# Substitutions in a nanobody against an ArsR family transcriptional regulator

The target is a bacterial ArsR family transcriptional regulator: MSKEEKIMTLHPQGKAGVNILKRRYDFIKDFFLKIVQEHGTITFEKLGDMAVDQLTESFDGKVLWYIVTVKLDLEVRGIIERIPKTSPHQLRMKN

The starting nanobody, numbered sequentially along its chain: EVQLQASGGGLVQAGGSLRLSCAASGSILGMLPMAWYRQSPGKERELVAKSFDGNTEYADSVKGRFTISNDAAKNTVDLQMNSLKPEDTAVYYCNALVYYRSGGDLRAEDVWGQGTQVTVSS

Modelled complex:
């Protein structure tokens, strides 16, 4: 019988990503993009805190690890971008 | 500042075993993926084993002989190396994506440990 579908995430600088369950990837990605779109710009820490607050009871994985892993993937895929030289680290949708 | 510290290398006879260990220093929220790489003289660094979210990957040359394991409570990753061959002689490096909070920021860094020498004599 087939295993649950997985997706290989992308990592900056051509390094190998990780092969995670696609349902976990999709869930975190949908949350991530909803929040970024709603805010226009948001610090990565605030997004992480919102994810912990909203997802810990419903998500069957370590929320912050997936948030970090998916954030790197979405940046490499050109879906989101870091606003250069911001501290704290700020994110927005890439046009 | 987060550092990874690798230990457990040494000299061993062919067919022997060694256990490498890698620990994160500092206050961290976690580290995944965790990996071991090795580099032989005159060659590029190559992936040996990677662990992420209950999954493992191994280089074909070490499958069945090496086992990667992690302890999230201790923030360590270990590499059990059995049935060692002279071809396994290399400097072994641990690597992890480490995430932590600093200065009101959530950070994720790709961190490398200092290498530990493994020498397998024939």
């Amino acid at each position: 019988m087939s295993k649950e579908e997985k997706i290989m995430t992308l990592h900056p600088q051509g390094k190998a990503g990780v092969n995670i369950l696609k349902r976990r990837y999709d869930f975190i990605k949908d949350f991530f993009l909803k929040i970024v779109q709603e805010h226009g710009t948001i610090t990565f820490e605030k997004l992480g805190d919102m994810a912990v607050d909203q997802l810990t009871e419903s998500f069957d994985g370590k929320v912050l690890w997936y948030i970090v892993t998916v954030k790197l993937d979405l940046e490499v895929r050109g879906i989101i971008e870091r606003i250069p030289k911001t501290s704290p680290h700020q994110l927005r949708m890439k046009n | 500042e987060v550092q990874l510290q690798a230990s457990g290398g040494g000299l061993v006879q062919a067919g022997g075993s060694l256990r490498l260990s890698c620990a994160a220093s500092g206050s961290i929220l976690g580290m995944l993926p965790m990996a071991w790489y090795r580099q032989s003289p005159g060659k590029e660094r190559e992936l040996v084993a990677k662990s992420f979210d209950g999954n493992t990957e191994y280089a074909d040359s070490v499958k069945g002989r090496f086992t990667i394991s992690n302890d999230a409570a201790k923030n360590t990753v270990d590499l059990q190396m059995n049935s060692l061959k002279p071809e396994d002689t290399a400097v072994y490096y641990c690597n992890a994506l480490v995430y932590y909070r600093s200065g009101g920021d959530l950070r994720a860094e790709d961190v490398w440990g200092q290498g530990t020498q493994v020498t397998v004599s024939s």

All structures and binding effects here come from computation, not measurement.

## P33Y

In the binder's CDR1, P33 rests against target V18. Could P33Y give the binder a tighter hold?

Result: Yes, a much tighter predicted hold, and this mutant becomes the parent. The tyrosine keeps target V18 and reaches H11. Nearby, binder L32 gains contact with target V68 and T69, and the backbone of binder M31 hydrogen-bonds to target W65, although binder D105 loses a backbone bond to target E45. The larger ring probably fills space and helps the loop settle.

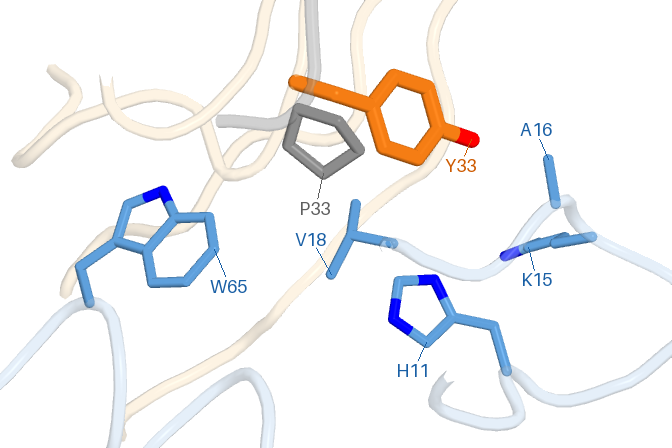
P33Y is shown with the old side chain gray, the new one orange, and target residues, including H11 and V18, blue. These views use one predicted model apiece and draw its polar contacts as dashes; only those that persist from model to model count as bonds in the text.

## L106V

Binder L106, in CDR3, lies against target F44, E45, L64 and V68. Would L106V likely compromise the hold?

Result: Yes, the predicted loss is large, and the parent stays. Valine reaches only target F44. Being a carbon shorter, it seems unable to span this mostly hydrophobic patch.

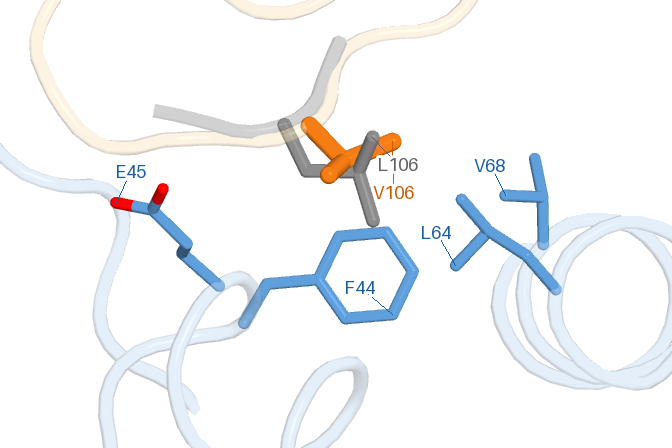
L106V is shown with target F44, E45, L64 and V68.

## Y99I

The ring of binder Y99, in CDR3, touches target L64, W65 and V68. Is the Y99I mutant a stronger binder than the parent?

Result: No, it is predicted to be weaker and is set aside. Isoleucine keeps only target V68, and binder M31 and L32 lose their backbone hydrogen bonds to target W65. The broad ring may both cover the helix and support CDR1.

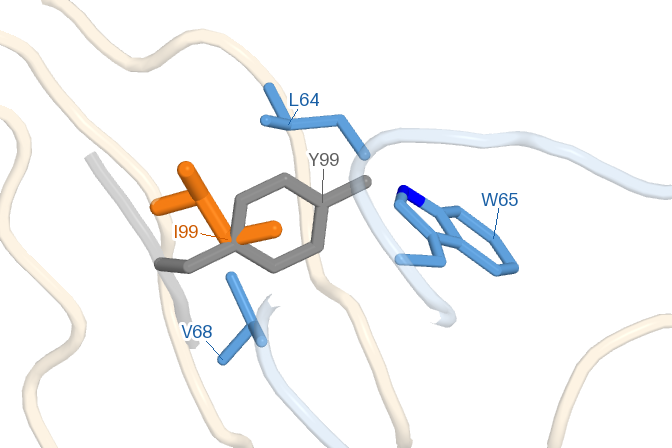
Y99I is shown beside target L64, W65 and V68.

## L32Y and R101G

Binder L32 touches target W65, V68 and T69, with a backbone hydrogen bond to W65. In CDR3, binder R101 forms salt bridges with target E45 and D49. If a mutant with L32Y and R101G were built, would it beat the parent?

Result: Probably not; it is predicted to fall far short and is dropped. It has no reliable modelled placement on the target. Tyrosine may crowd the helix, and glycine cannot form the salt bridges, but the two effects cannot be separated.

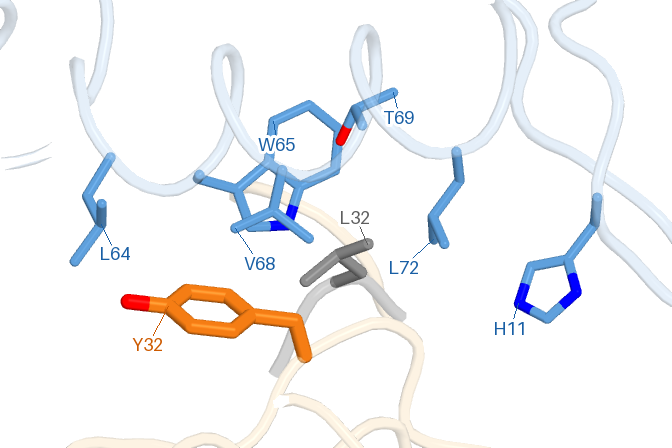
L32Y is shown with target residues including W65, V68 and T69.

## D53W and D105M

Binder D53, in CDR2, forms a salt bridge with target R24, touches W65 and hydrogen-bonds to Y66. Binder D105, in CDR3, touches target P88 and hydrogen-bonds to H89. Could D53W with D105M tighten the hold?

Result: No, the computed hold is far looser, and the parent stays. Where this mutant would sit is uncertain. Replacing carboxylates with larger, mostly nonpolar groups plausibly sacrifices polar contacts, though either substitution could be responsible.

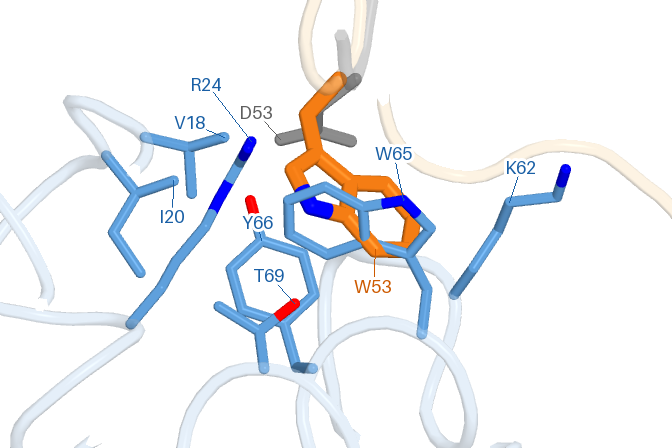
D53W, with the mutant laid onto the parent's pose, is shown near target R24, W65 and Y66.

## F52Y and A108T

Binder F52, in CDR2, lies on target strand residues V18 and N19, while binder A108, in CDR3, only grazes target V68 and L72. Would F52Y with A108T likely compromise the hold?

Result: Unlikely; the hold is predicted to tighten, and both substitutions enter the parent. Binder Y52 keeps the old contacts, adds target W65 and hydrogen-bonds to the N19 backbone. Binder K50 gains a bond to the backbone of target A16, while binder T108 remains peripheral. The contacts point toward the tyrosine hydroxyl, but neither substitution is tested alone.

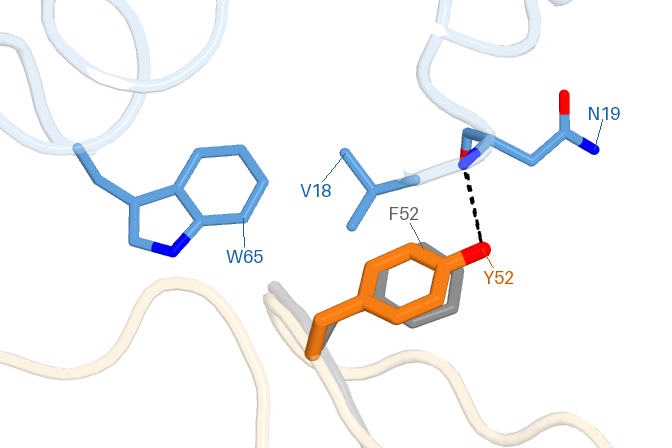
F52Y is shown with target V18, N19 and W65.

## L106D

Binder L106 still covers target F44, E45, L64 and V68. Is the L106D mutant a stronger binder than the parent?

Result: No, it is modelled as far weaker, so leucine stays. Aspartate touches only target F44. Binder Y99 also loses target W65, and binder R101 loses its bridge to target D49. A short, negative side chain probably suits neither the hydrophobic patch nor the neighboring target E45.

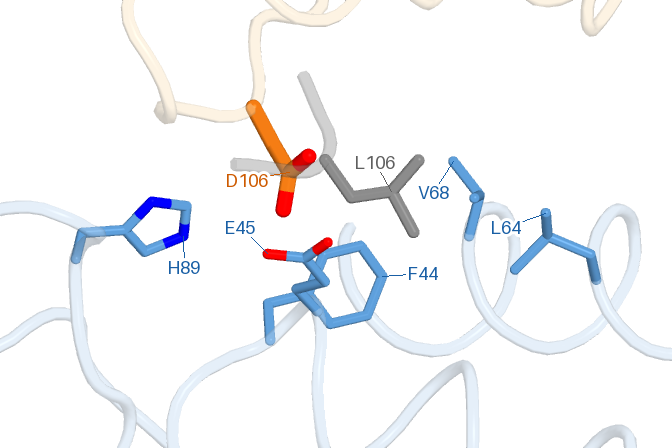
L106D is shown with target F44, E45, L64, V68 and H89.

## M31P

Binder M31, in CDR1, engages target W65 through a backbone hydrogen bond. Assuming the M31P mutant were built, would it beat the parent?

Result: Most likely, yes; predicted binding improves, and this becomes the parent. Proline keeps the same bond and adds nothing, so the contacts do not explain the gain. Its ring may stiffen the loop in a useful shape.

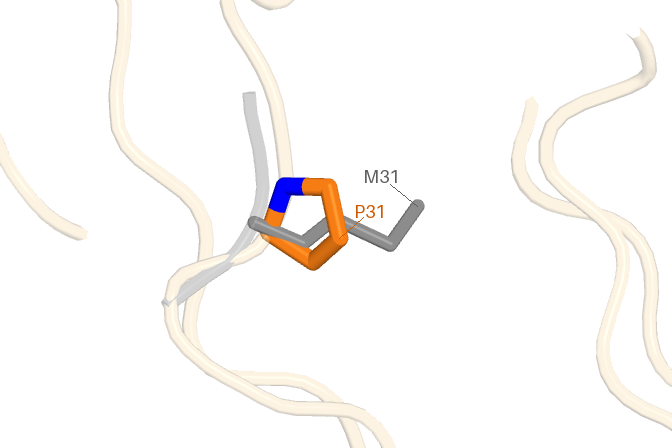
M31P is shown with no target residue close enough to be drawn.

## L32I

Binder L32 sits against target W65 and V68, its backbone bonded to W65. Could L32I give a tighter hold?

Result: No, the predicted hold stays similar, and the parent keeps leucine. Isoleucine makes the same contacts, suggesting that this site accepts either branching pattern in a hydrophobic side chain of this size.

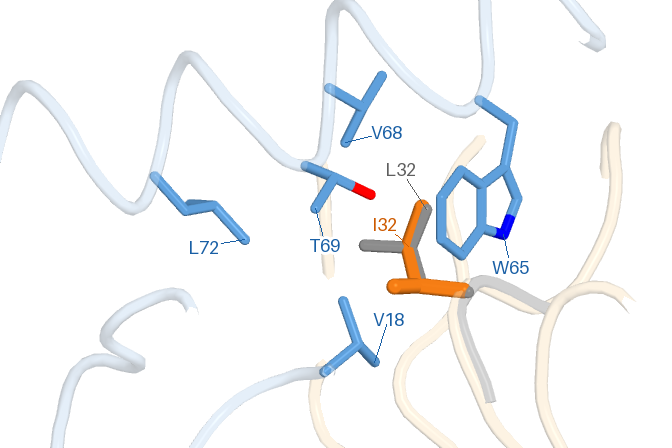
L32I is shown with target residues including W65 and V68.

## N55S

Binder N55, in CDR2, only brushes target K6 and N19. Would N55S likely compromise the hold?

Result: Unlikely; the computed hold is about the same, and the parent is unchanged. Serine is just as marginal a contact. Elsewhere, binder L97 replaces Y33 against target H11, and binder D105 loses a hydrogen bond to target H89. Neither small polar residue appears to contribute much at position 55.

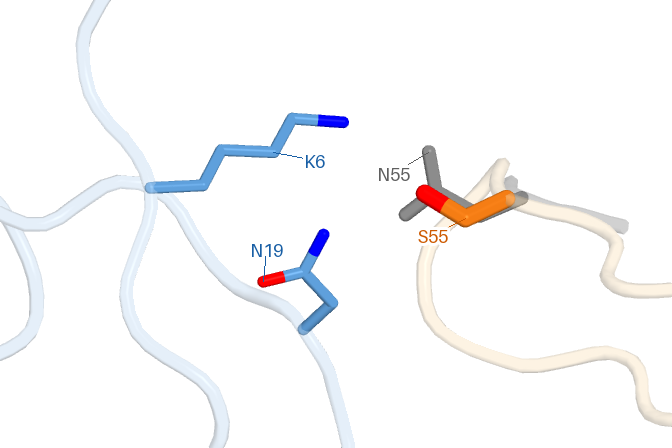
N55S is shown near target K6 and N19.

## N55D and D105Y

Binder N55 lies at the rim near target K6 and N19, while binder D105 touches target P88 and hydrogen-bonds to the backbone and side chain of H89. Is the mutant with N55D and D105Y a stronger binder than the parent?

Result: No, it is predicted to be far weaker and is dropped. Binder D55 gains a salt bridge to target K6. Binder Y105 touches target P88 and bonds to S87 but gives up H89, and binder Y52 loses target W65. The losses may outweigh the new contacts, although neither substitution can be blamed alone.

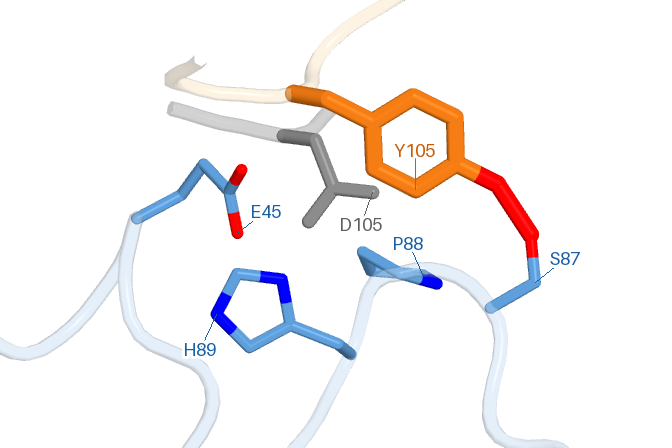
D105Y is shown with target E45, S87, P88 and H89.

## R101D

Binder R101 pairs with the acidic target helix residues E45 and D49. If the R101D mutant were built, would it beat the parent?

Result: Probably not; it is expected to fall short, and arginine stays. The salt bridges vanish, and aspartate puts a negative charge near target E45. Binder L106 also loses target E45 and L64, perhaps because repulsion shifts the loop.

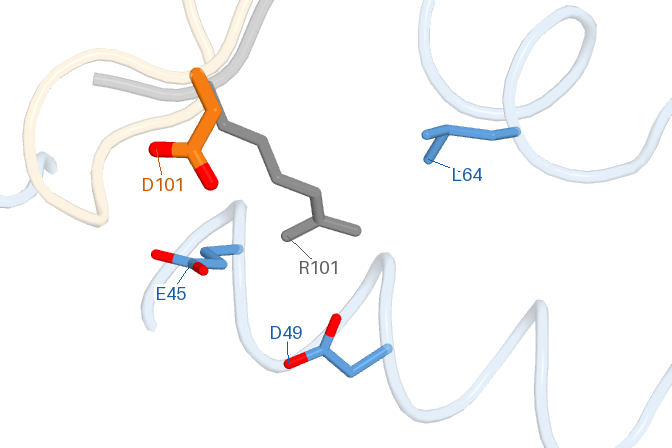
R101D is shown beside target E45, D49 and L64.

## R101Y

The parent's R101 still bridges to target E45 and D49. Could R101Y, which offers a neutral ring, give a tighter hold?

Result: No, the modelled hold is looser, and the parent stays. Tyrosine lies against target F44 and E45 without salt bridges, while binder Y33 loses target H11 and V18. Since both an acidic and an aromatic replacement fare worse, positive charge is probably what matters here.

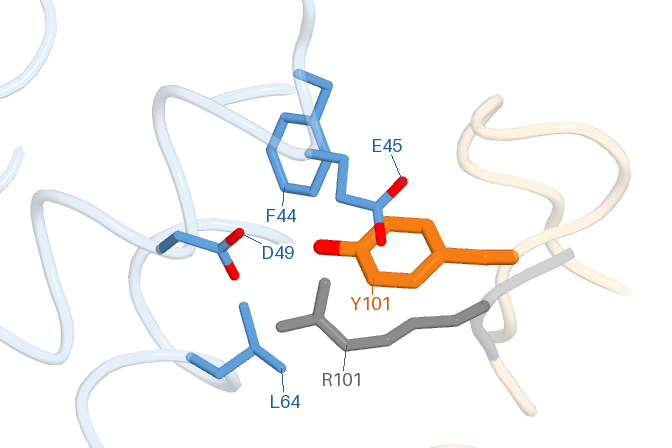
R101Y is shown with target F44, E45, D49 and L64.

## R107L

Binder R107, in CDR3, makes no lasting contact with the target. Would R107L likely compromise the hold?

Result: Unlikely; the predicted hold stays about the same, and the substitution is not kept. Leucine only skims target H89, so this position probably lies too far out to matter much.

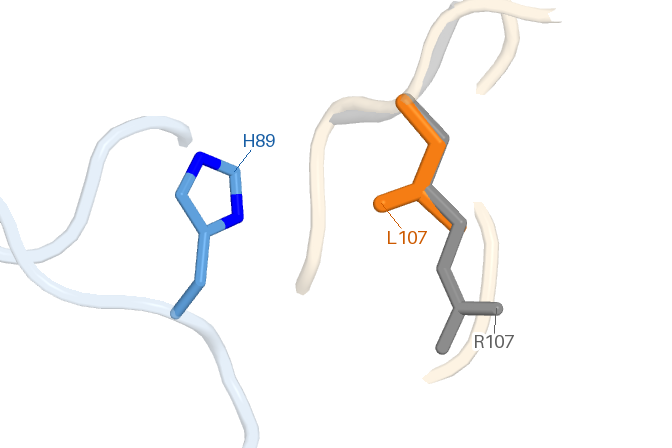
R107L is shown near target H89.

## L32P

Binder L32 uses its backbone to bond to target W65 and its side chain to touch W65 and V68. Is the L32P mutant a stronger binder than the parent?

Result: No, it is computed to be far weaker, so leucine stays. Proline keeps no stable target contact, and binder Y33, K50 and D105 also lose interactions, despite some new packing elsewhere. Proline lacks a backbone NH and restricts backbone angles, which apparently suits position 31 but distorts the loop at 32.

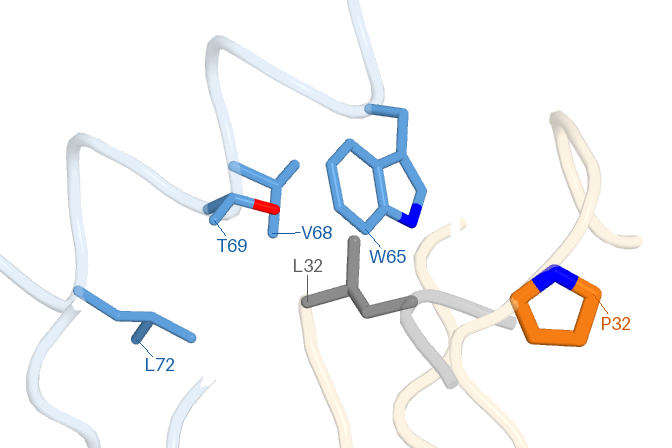
L32P is shown with target W65, V68, T69 and L72.

## Y52K

Binder Y52 rests on target V18, N19 and W65 and hydrogen-bonds to the N19 backbone. Assuming the Y52K mutant were built, would it beat the parent?

Result: Probably not; it falls far short in the prediction and is discarded. No dependable bound arrangement emerges, so its contacts are unknown. A flexible, charged lysine is presumably a poor substitute for a flat ring against valine and tryptophan.

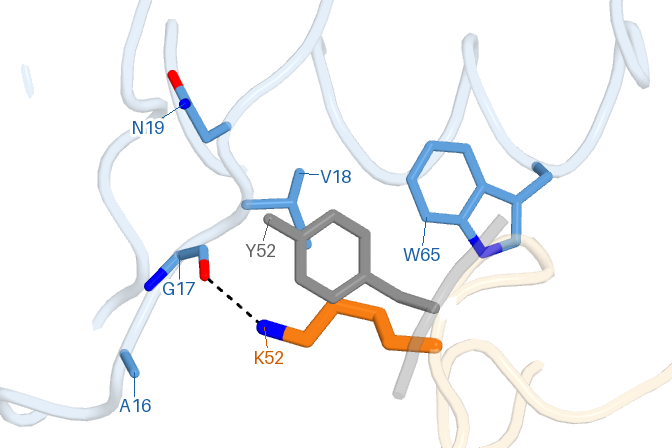
Y52K is shown with target residues including V18, N19 and W65.

## Y99I in the current parent

Binder Y99 still touches target L64, W65 and V68, but the parent has acquired M31P, F52Y and A108T since this substitution was first tried. Could Y99I now tighten the hold?

Result: No, the predicted hold is far looser, and tyrosine stays. Isoleucine again keeps only target V68. This time binder Y33 loses target H11 and V18, and binder Y52 loses target N19. In both backgrounds, removing the ring seems to unsettle contacts beyond its own.

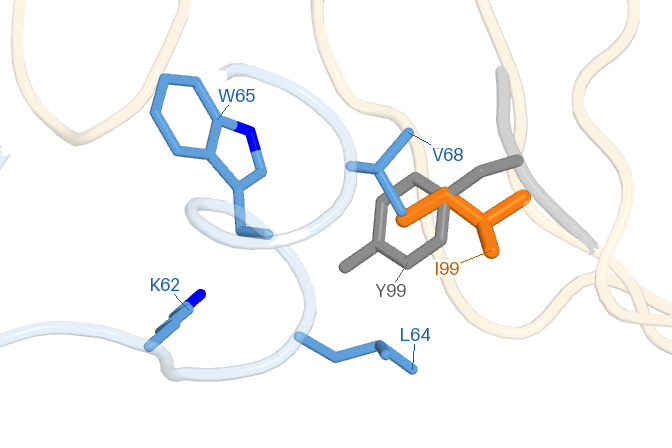
Y99I is shown with target K62, L64, W65 and V68.

## The resulting design

The best design carries M31P, P33Y, F52Y and A108T. It is predicted to bind far better than the starting nanobody, and its interface is modelled with confidence.

Its sequence: EVQLQASGGGLVQAGGSLRLSCAASGSILGPLYMAWYRQSPGKERELVAKSYDGNTEYADSVKGRFTISNDAAKNTVDLQMNSLKPEDTAVYYCNALVYYRSGGDLRTEDVWGQGTQVTVSS

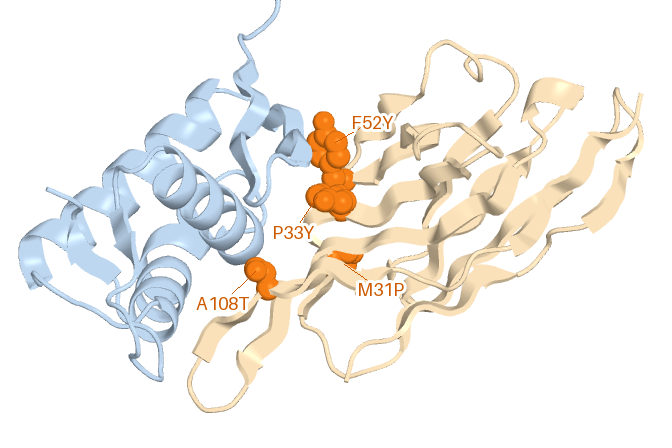
The whole complex is shown with the target pale blue, the binder pale orange, and side chains that differ from the start as orange spheres.

## What this target wants from a binder

The predictions favor broad aromatic and hydrophobic coverage of the target helix bearing L64, W65 and V68 and the strand surface around H11 and V18. On the binder, that means tyrosine at 33 and 99, leucine at 106, and leucine or isoleucine at 32. Proline is favored at 31, with the CDR1 backbone still bonded to target W65. Binder position 52 appears to need a ring, though the gain with tyrosine is seen only alongside A108T.

Around this core, the predictions favor a positive residue, arginine, at binder 101, facing target E45 and D49. They also support keeping binder D53 near target Y66 and binder D105 near target H89, although that evidence comes from paired substitutions. Binder K50 bonds to the backbone of target A16 and G17, and binder D110 pairs with target K15, but neither is varied. Binder N55S and R107L, at the rim, change little.

The binder changes that the predictions disfavor are a shorter or acidic side chain at 106, loss of the ring at 52 or 99, proline at 32, and loss of the positive charge at 101.